# Designing a minibinder for an orphan protein from Cytophagales

The target was an orphan protein from Cytophagales, possibly just one domain of it.

Target sequence: MNILTTLLISISLASHAPIHSNKHEFHTSIAEIEYNNQSKAFEVSLRVFIDDFEKALGSLSGKKETLDKSDKHHQLIMKYIRQRFFITNRRGKKKEMTLIGKEFKTDAVWLYIEIPFRESLRKATFTNSILMEHFDDQVNIINLQYKGKKESFLFRKNKLVQGVNIGR

Starting binder: MSRSGSLRDRIRRILVRFFDRVGALLAAIGSLVRELYEAIRRGLPPGDPEVERLVERIQIAIYQLIFATQRLRDDLTDAVQ

Predicted structure:
């Protein structure tokens, strides 16, 4: 094994994206999740590209959806999110989620979600398959902060569920 | 005015946070690439769990770099509006 092999592995990682590109060469989402020990809840900031998300919401609703600042899409948003993004406790129970609000940036929307969680994180799992029904190259990142500890997760089509290690 | 000084301080904090984050990510990638190289030198094959875990952690760090640049763009745009 040599430096050339290491370089080829790195190039292979970079070349998973399509050769020709458009505005969203990489289909990604990222969730920043922090546990609030006073409210005993996870506070989720989930970033998705607007055009990708509108495609998914439209497929779910059966009509073209154009997101805006109003609340009219909030139920549809959470119908989609609950199917594809959640935490499961040690007993296999999928935890309830509430959409607090959303905020638009340049080409993305931030979804602010609260997940009450009053139990041990031991044997908990995250599921994240957001947009993977539309994009085979979708990569979803979770950055978790829990009581001063940090853990990051990478989800892709062949790895939809991961156990939480910092809860041990 | 205090808002003018506040803007310069806000931009400084945005840039410091960005460069601190990028520096940490680059250091982490360097360390992970070294670990991967040593695993390959020991003869571990591409399918070995240790090799796959190291590759995945490098991938995570690369996506975190991409996100850090998008966050910088958004933060600067907000600060100058």
């Amino acid at each position: 094994m040599n430096i050339l092999t290491t370089l080829l592995i790195s190039i292979s990682l970079a070349s998973h994206a399509p050769i020709h590109s458009n505005k969203h060469e990489f289909h990604t989402s990222i969730a920043e999740i922090e546990y609030n020990n006073q409210s005993k809840a996870f506070e989720v900031s989930l970033r998705v590209f607007i055009d990708d998300f509108e495609k998914a919401l439209g497929s779910l609703s059966g009509k073209k959806e154009t997101l805006d600042k109003s609340d009219k899409h909030h139920q549809l948003i959470m119908k989609y999110i609950r199917q594809r993004f959640f935490i499961t406790n040690r007993r296999g129970k999928k935890k309830e989620m509430t959409l607090i609000g959303k905020e638009f940036k340049t080409d993305a929307v931030w979804l602010y979600i609260e997940i009450p969680f009053r139990e041990s994180l031991r044997k908990a799992t995250f599921t994240n398959s957001i947009l993977m029904e539309h994009f085979d190259d979708q990569v979803n990142i979770i950055n978790l902060q829990y009581k001063g500890k940090k853990e990051s997760f990478l989800f892709r089509k062949n790895k939809l569920v991961q156990g939480v290690n910092i809860g041990r | 005015m205090s808002r003018s000084g506040s803007l310069r301080d806000r931009i400084r904090r945005i840039l410091v946070r960005f460069f601190d984050r990028v520096g940490a990510l680059l250091a982490a990638i360097g360390s992970l690439v070294r670990e991967l190289y040593e695993a390959i030198r020991r003869g571990l094959p591409p399918g070995d769990p240790e090799v796959e875990r190291l590759v995945e952690r490098i991938q995570i760090a690369i996506y975190q770099l991409i996100f850090a640049t998008q966050r910088l763009r958004d933060d600067l745009t907000d600060a100058v509006q």

Nothing was measured in the lab, so every structure and every effect on binding described here is a computer prediction.

## Helix 1 of the binder

Round 1 changed Y to Q at position 37 of the starting binder, which served as the first template. Y37 had no lasting contact with the target. The Q37 variant showed essentially unchanged predicted binding, so the template stayed. The binder's pose shifted, but glutamine found no partner either, suggesting that the aromatic ring had contributed little.

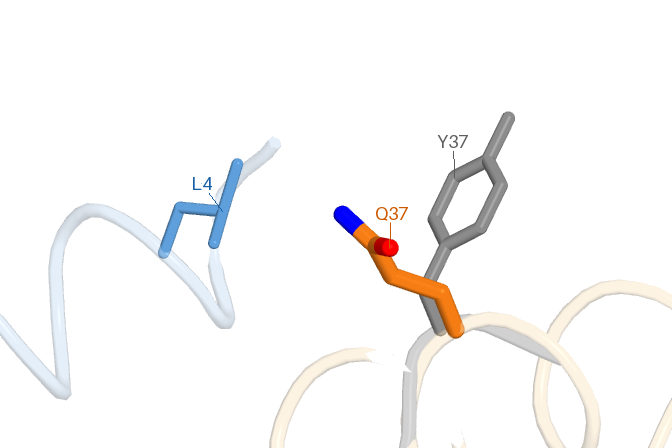
Y to Q at position 37 near target L4, with the old binder overlaid on the new pose, the old side chain gray, the new one orange and target residues blue. Only one of the repeated predictions is pictured each time, with dashes for its possible hydrogen bonds; some don't hold up in repeat predictions, and the text doesn't count them.

Round 2 tried R to V at position 41, where the arginine made no consistent target contact. The likely effect was that binding got neither stronger nor weaker, and R41 was kept. Valine also stayed clear of the target, so the lost positive charge probably mattered little.

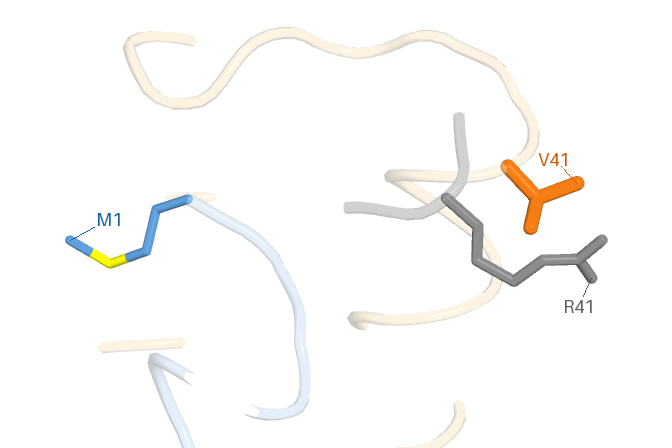
R to V at position 41, with target M1.

Round 3 examined R to W at position 41, replacing the same unpaired arginine. Modelled binding was unaffected, and the template stood. Even tryptophan formed no stable contact. With small and large replacements behaving alike, this position appeared to lie outside the interface.

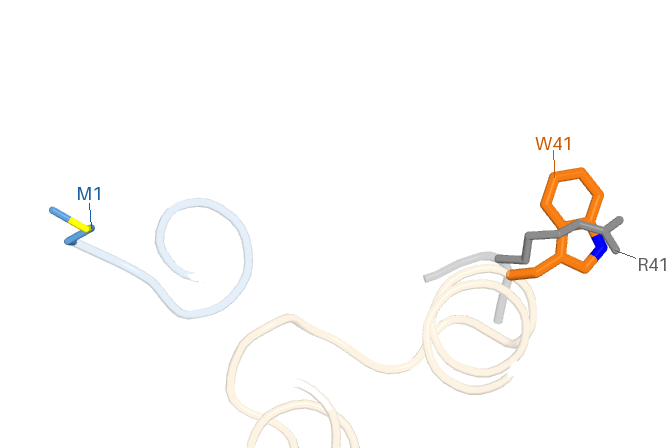
R to W at position 41, with target M1.

## Helix 2 and the target's strands

Round 4 changed F to H at position 67, where the phenylalanine lay against target I30. The predicted affinity exceeded that of the template, and H67 was carried forward. Histidine packed against target T28, S29 and I30 and hydrogen-bonded to T28 and the S29 backbone. The pose shifted too: binder D74 gained a salt bridge to target R47, while binder Y63 left target L154. A ring with polar nitrogens probably suited this strand because it could both pack and hydrogen-bond, though the new pose may also have helped.

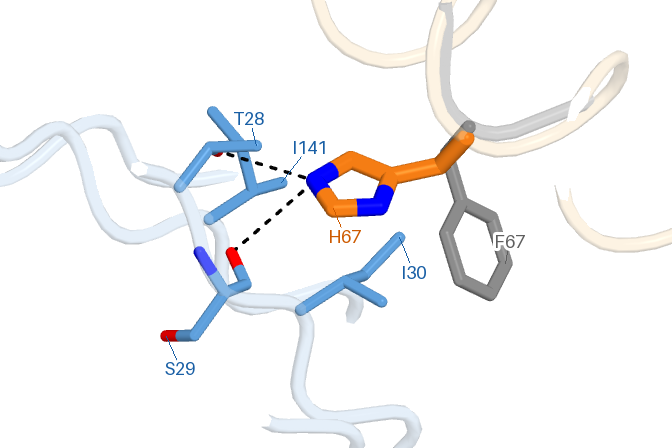
F to H at position 67, with target T28, S29, I30 and I141 and the old binder overlaid on the new pose.

Round 5 made the replacement D to E at position 74. Besides its salt bridge to target R47, the aspartate touched target K105 and sat near the like charge of target D107. The result was a predicted gain in affinity, and E74 joined the template. Glutamate kept the R47 and K105 contacts and added a hydrogen bond to target W110, while binder T77 settled against target T106. The extra methylene presumably let the carboxylate reach the tryptophan without giving up the arginine.

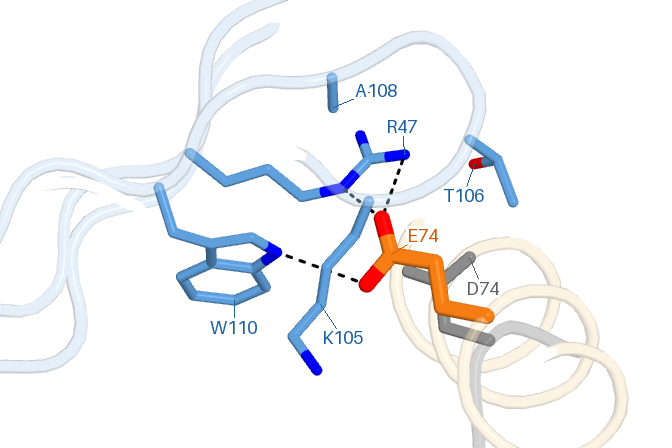
D to E at position 74, with target R47, K105, T106, A108 and W110.

Round 6 tried Q to F at position 70, where glutamine rested on target R47 and hydrogen-bonded to it. The F70 variant showed improved predicted binding and became the template. Phenylalanine gave up the hydrogen bond but packed against both R47 and target F49. Aromatic rings pair well with arginine's flat guanidinium group and with other rings, which plausibly outweighed the lost bond.

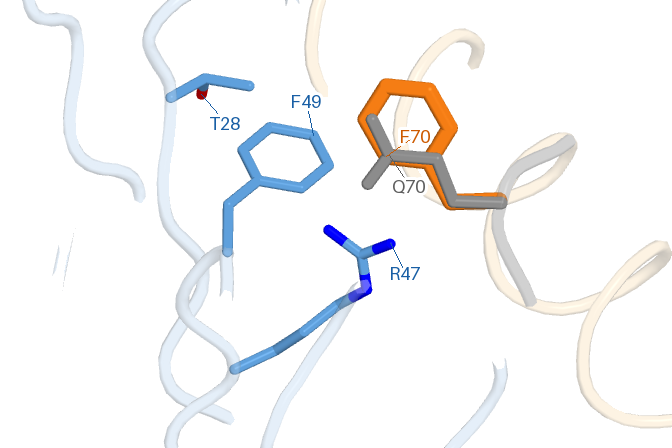
Q to F at position 70, with target T28, R47 and F49.

## Helix 2 and the target's N-terminal segment

Round 7 changed L to M at position 65, which had no regular partner on the target. Binding was expected to be about as strong as before, so L65 stayed. Methionine found no partner either. The pose shifted, binder F19 met target L4 and L7, and binder R73 was no longer close to target R47, all without apparent net benefit.

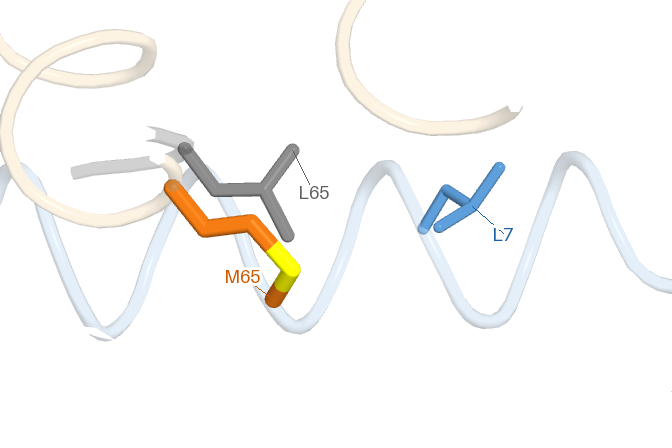
L to M at position 65, with target L7.

Round 8 examined T to I at position 69, where threonine made no persistent target contact. Computed binding was essentially unaffected, and the replacement was dropped. Isoleucine did reach target I11, but this hydrophobic contact, away from the strands, seemed to add little.

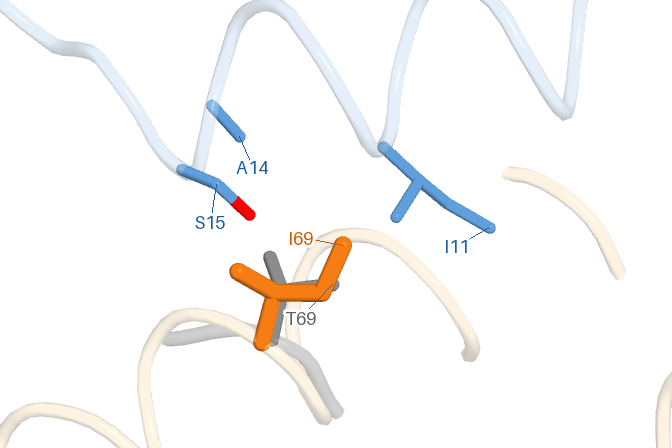
T to I at position 69, with target I11, A14 and S15.

## The strands and their neighboring loops

Round 9 changed H to L at position 67. The histidine had been lying along target T28, S29 and I30, hydrogen-bonded to the first two. The predicted affinity trailed far behind that of the template, so H67 remained. Leucine packed against target I30 and I141 but could form neither hydrogen bond. Binder Y63 also exchanged target T28 for F26 and L154. Since both phenylalanine and leucine fared worse than histidine, polar contact with this strand was probably what mattered.

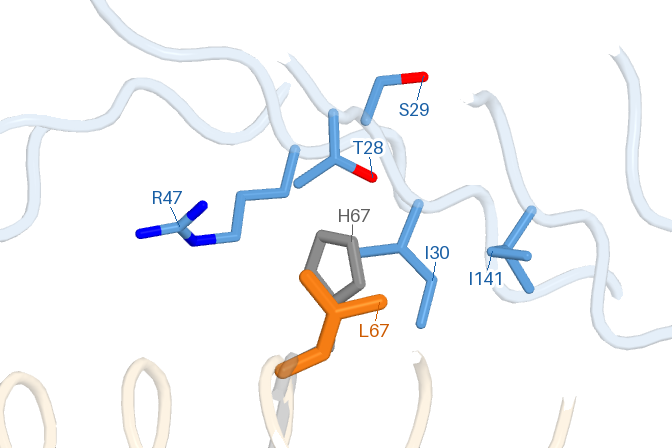
H to L at position 67, with target T28, S29, I30, R47 and I141.

Round 10 tried R to N at position 73. The arginine formed a salt bridge with target D107 but also sat near the positively charged target R47. The prediction was no real change in affinity, and R73 stayed. Asparagine only grazed target T106, and binder E74 was no longer close to D107. Losing an attraction along with these repulsions may have left the balance even.

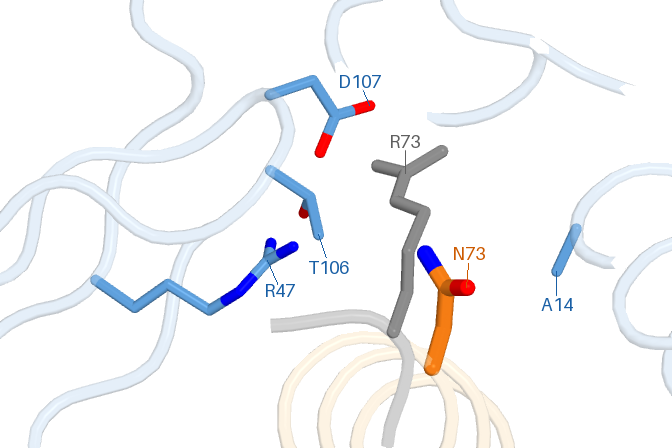
R to N at position 73, with target A14, R47, T106 and D107.

Round 11 made the replacement Y to T at position 63, where tyrosine covered target T28, V139 and I141. The T63 variant showed reduced predicted binding and was set aside. Threonine reached only I141. Binder Q59 picked up target L154, and binder I60 traded target F153 for I141, but this apparently could not make up for a broad ring spanning the largely hydrophobic patch.

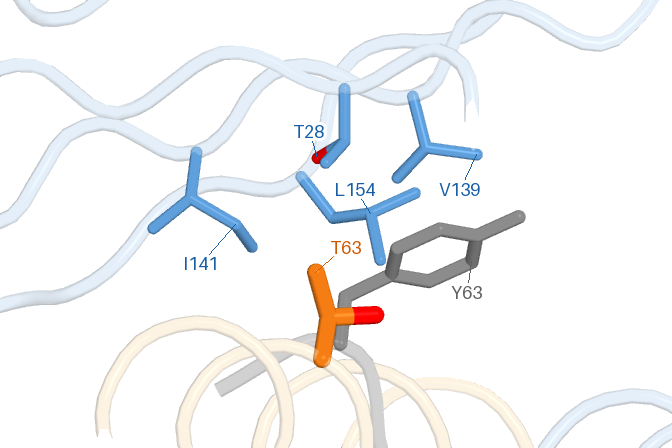
Y to T at position 63, with target T28, V139, I141 and L154.

Round 12 changed R to K at position 73, again replacing the arginine that paired with target D107 near target R47. The likely effect on binding was neutral, so the template was retained. Despite its charge, lysine made no salt bridge and merely brushed target T106. Binder E74 again lost its proximity to D107. Together with the asparagine result, this suggested that the R73 salt bridge was dispensable.

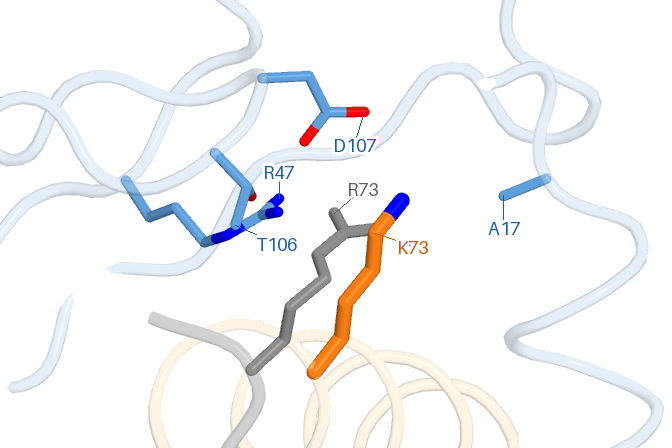
R to K at position 73, with target A17, R47, T106 and D107.

Round 13 examined E to T at position 74. In the template, glutamate paired with target R47, hydrogen-bonded to W110, touched K105 and T106, and lay near D107. Modelled binding was diminished, and E74 was kept. Threonine still touched K105 and hydrogen-bonded to T106, but lost R47 and W110. Binder R71 also came off W110, and binder T77 off T106. Both charge and reach seemed to count, since aspartate supplied only the charge and threonine supplied neither.

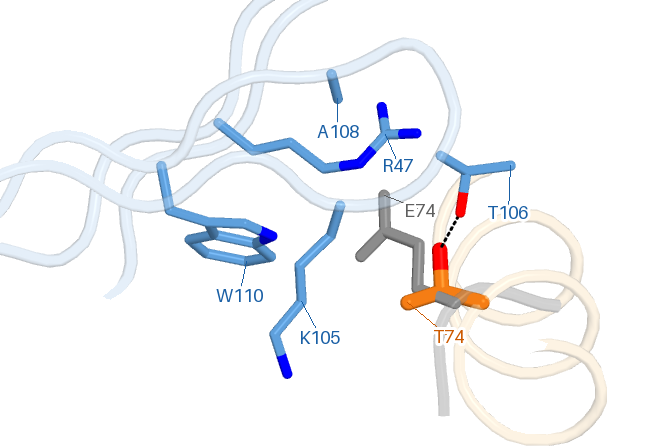
E to T at position 74, with target R47, K105, T106, A108 and W110.

Round 14 tried D to I at position 78, where aspartate formed a salt bridge with target K105. The predicted affinity roughly equaled that of the template, and D78 stayed. Isoleucine packed against the same lysine. Either that packing compensated, or the salt bridge had been worth little, as is common for exposed ones.

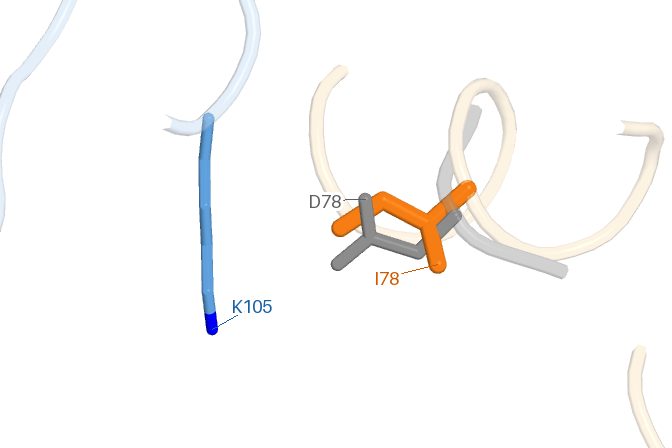
D to I at position 78, with target K105.

## Back on helix 1

Round 15 changed L to I at position 26, where leucine had no sustained target contact. The outcome was no appreciable change in computed affinity, and L26 was retained. Isoleucine did not engage the target either. Binder V33 and Y37 came to rest against target I3, but this N-terminal contact brought no evident benefit.

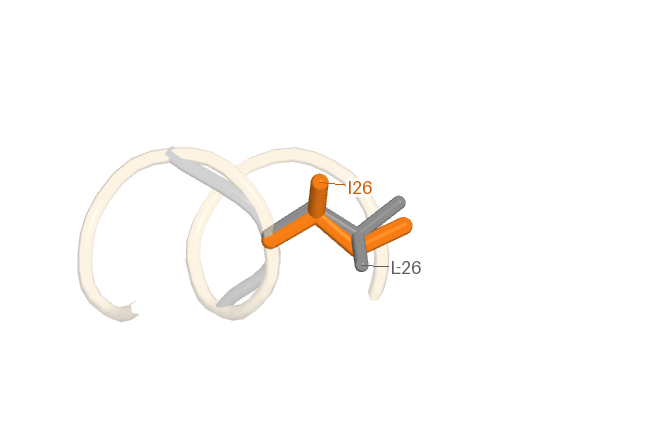
L to I at position 26, with the old binder overlaid on the new pose and no target residue near enough to draw.

## The resulting design and what the target favors

The best design was the template from round 6, carrying H67, F70 and E74. It was predicted to bind far better than the starting binder, with a confidently modelled interface.

Final binder: MSRSGSLRDRIRRILVRFFDRVGALLAAIGSLVRELYEAIRRGLPPGDPEVERLVERIQIAIYQLIHATFRLREDLTDAVQ

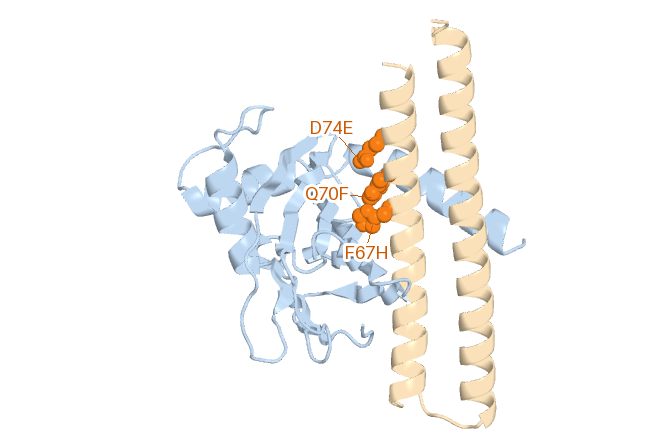
The whole final complex, with the target pale blue, the binder pale orange and the side chains that differ from the start as orange spheres.

The predictions favored an interface carried by one face of binder helix 2, laid across the target's strands. They preferred a broad ring at position 63 over target T28, V139 and I141, and a hydrogen-bonding histidine at 67 against T28 and the S29 backbone. They also favored an aromatic at 70 against target R47 and F49, and an acid at 74 long enough to reach both R47 and W110.

Other contacts were never tested by replacement. These included binder E56 with target K159, binder I60 with target S152, F153 and L154, and binder Q64 with target N143 and S152.

The salt bridges from binder positions 73 and 78 looked optional, and extra packing on the target's N-terminal segment brought no predicted gain. What the predictions argued against was a small side chain at 63, a short neutral one at 74 and, most strongly, a purely hydrophobic one at 67.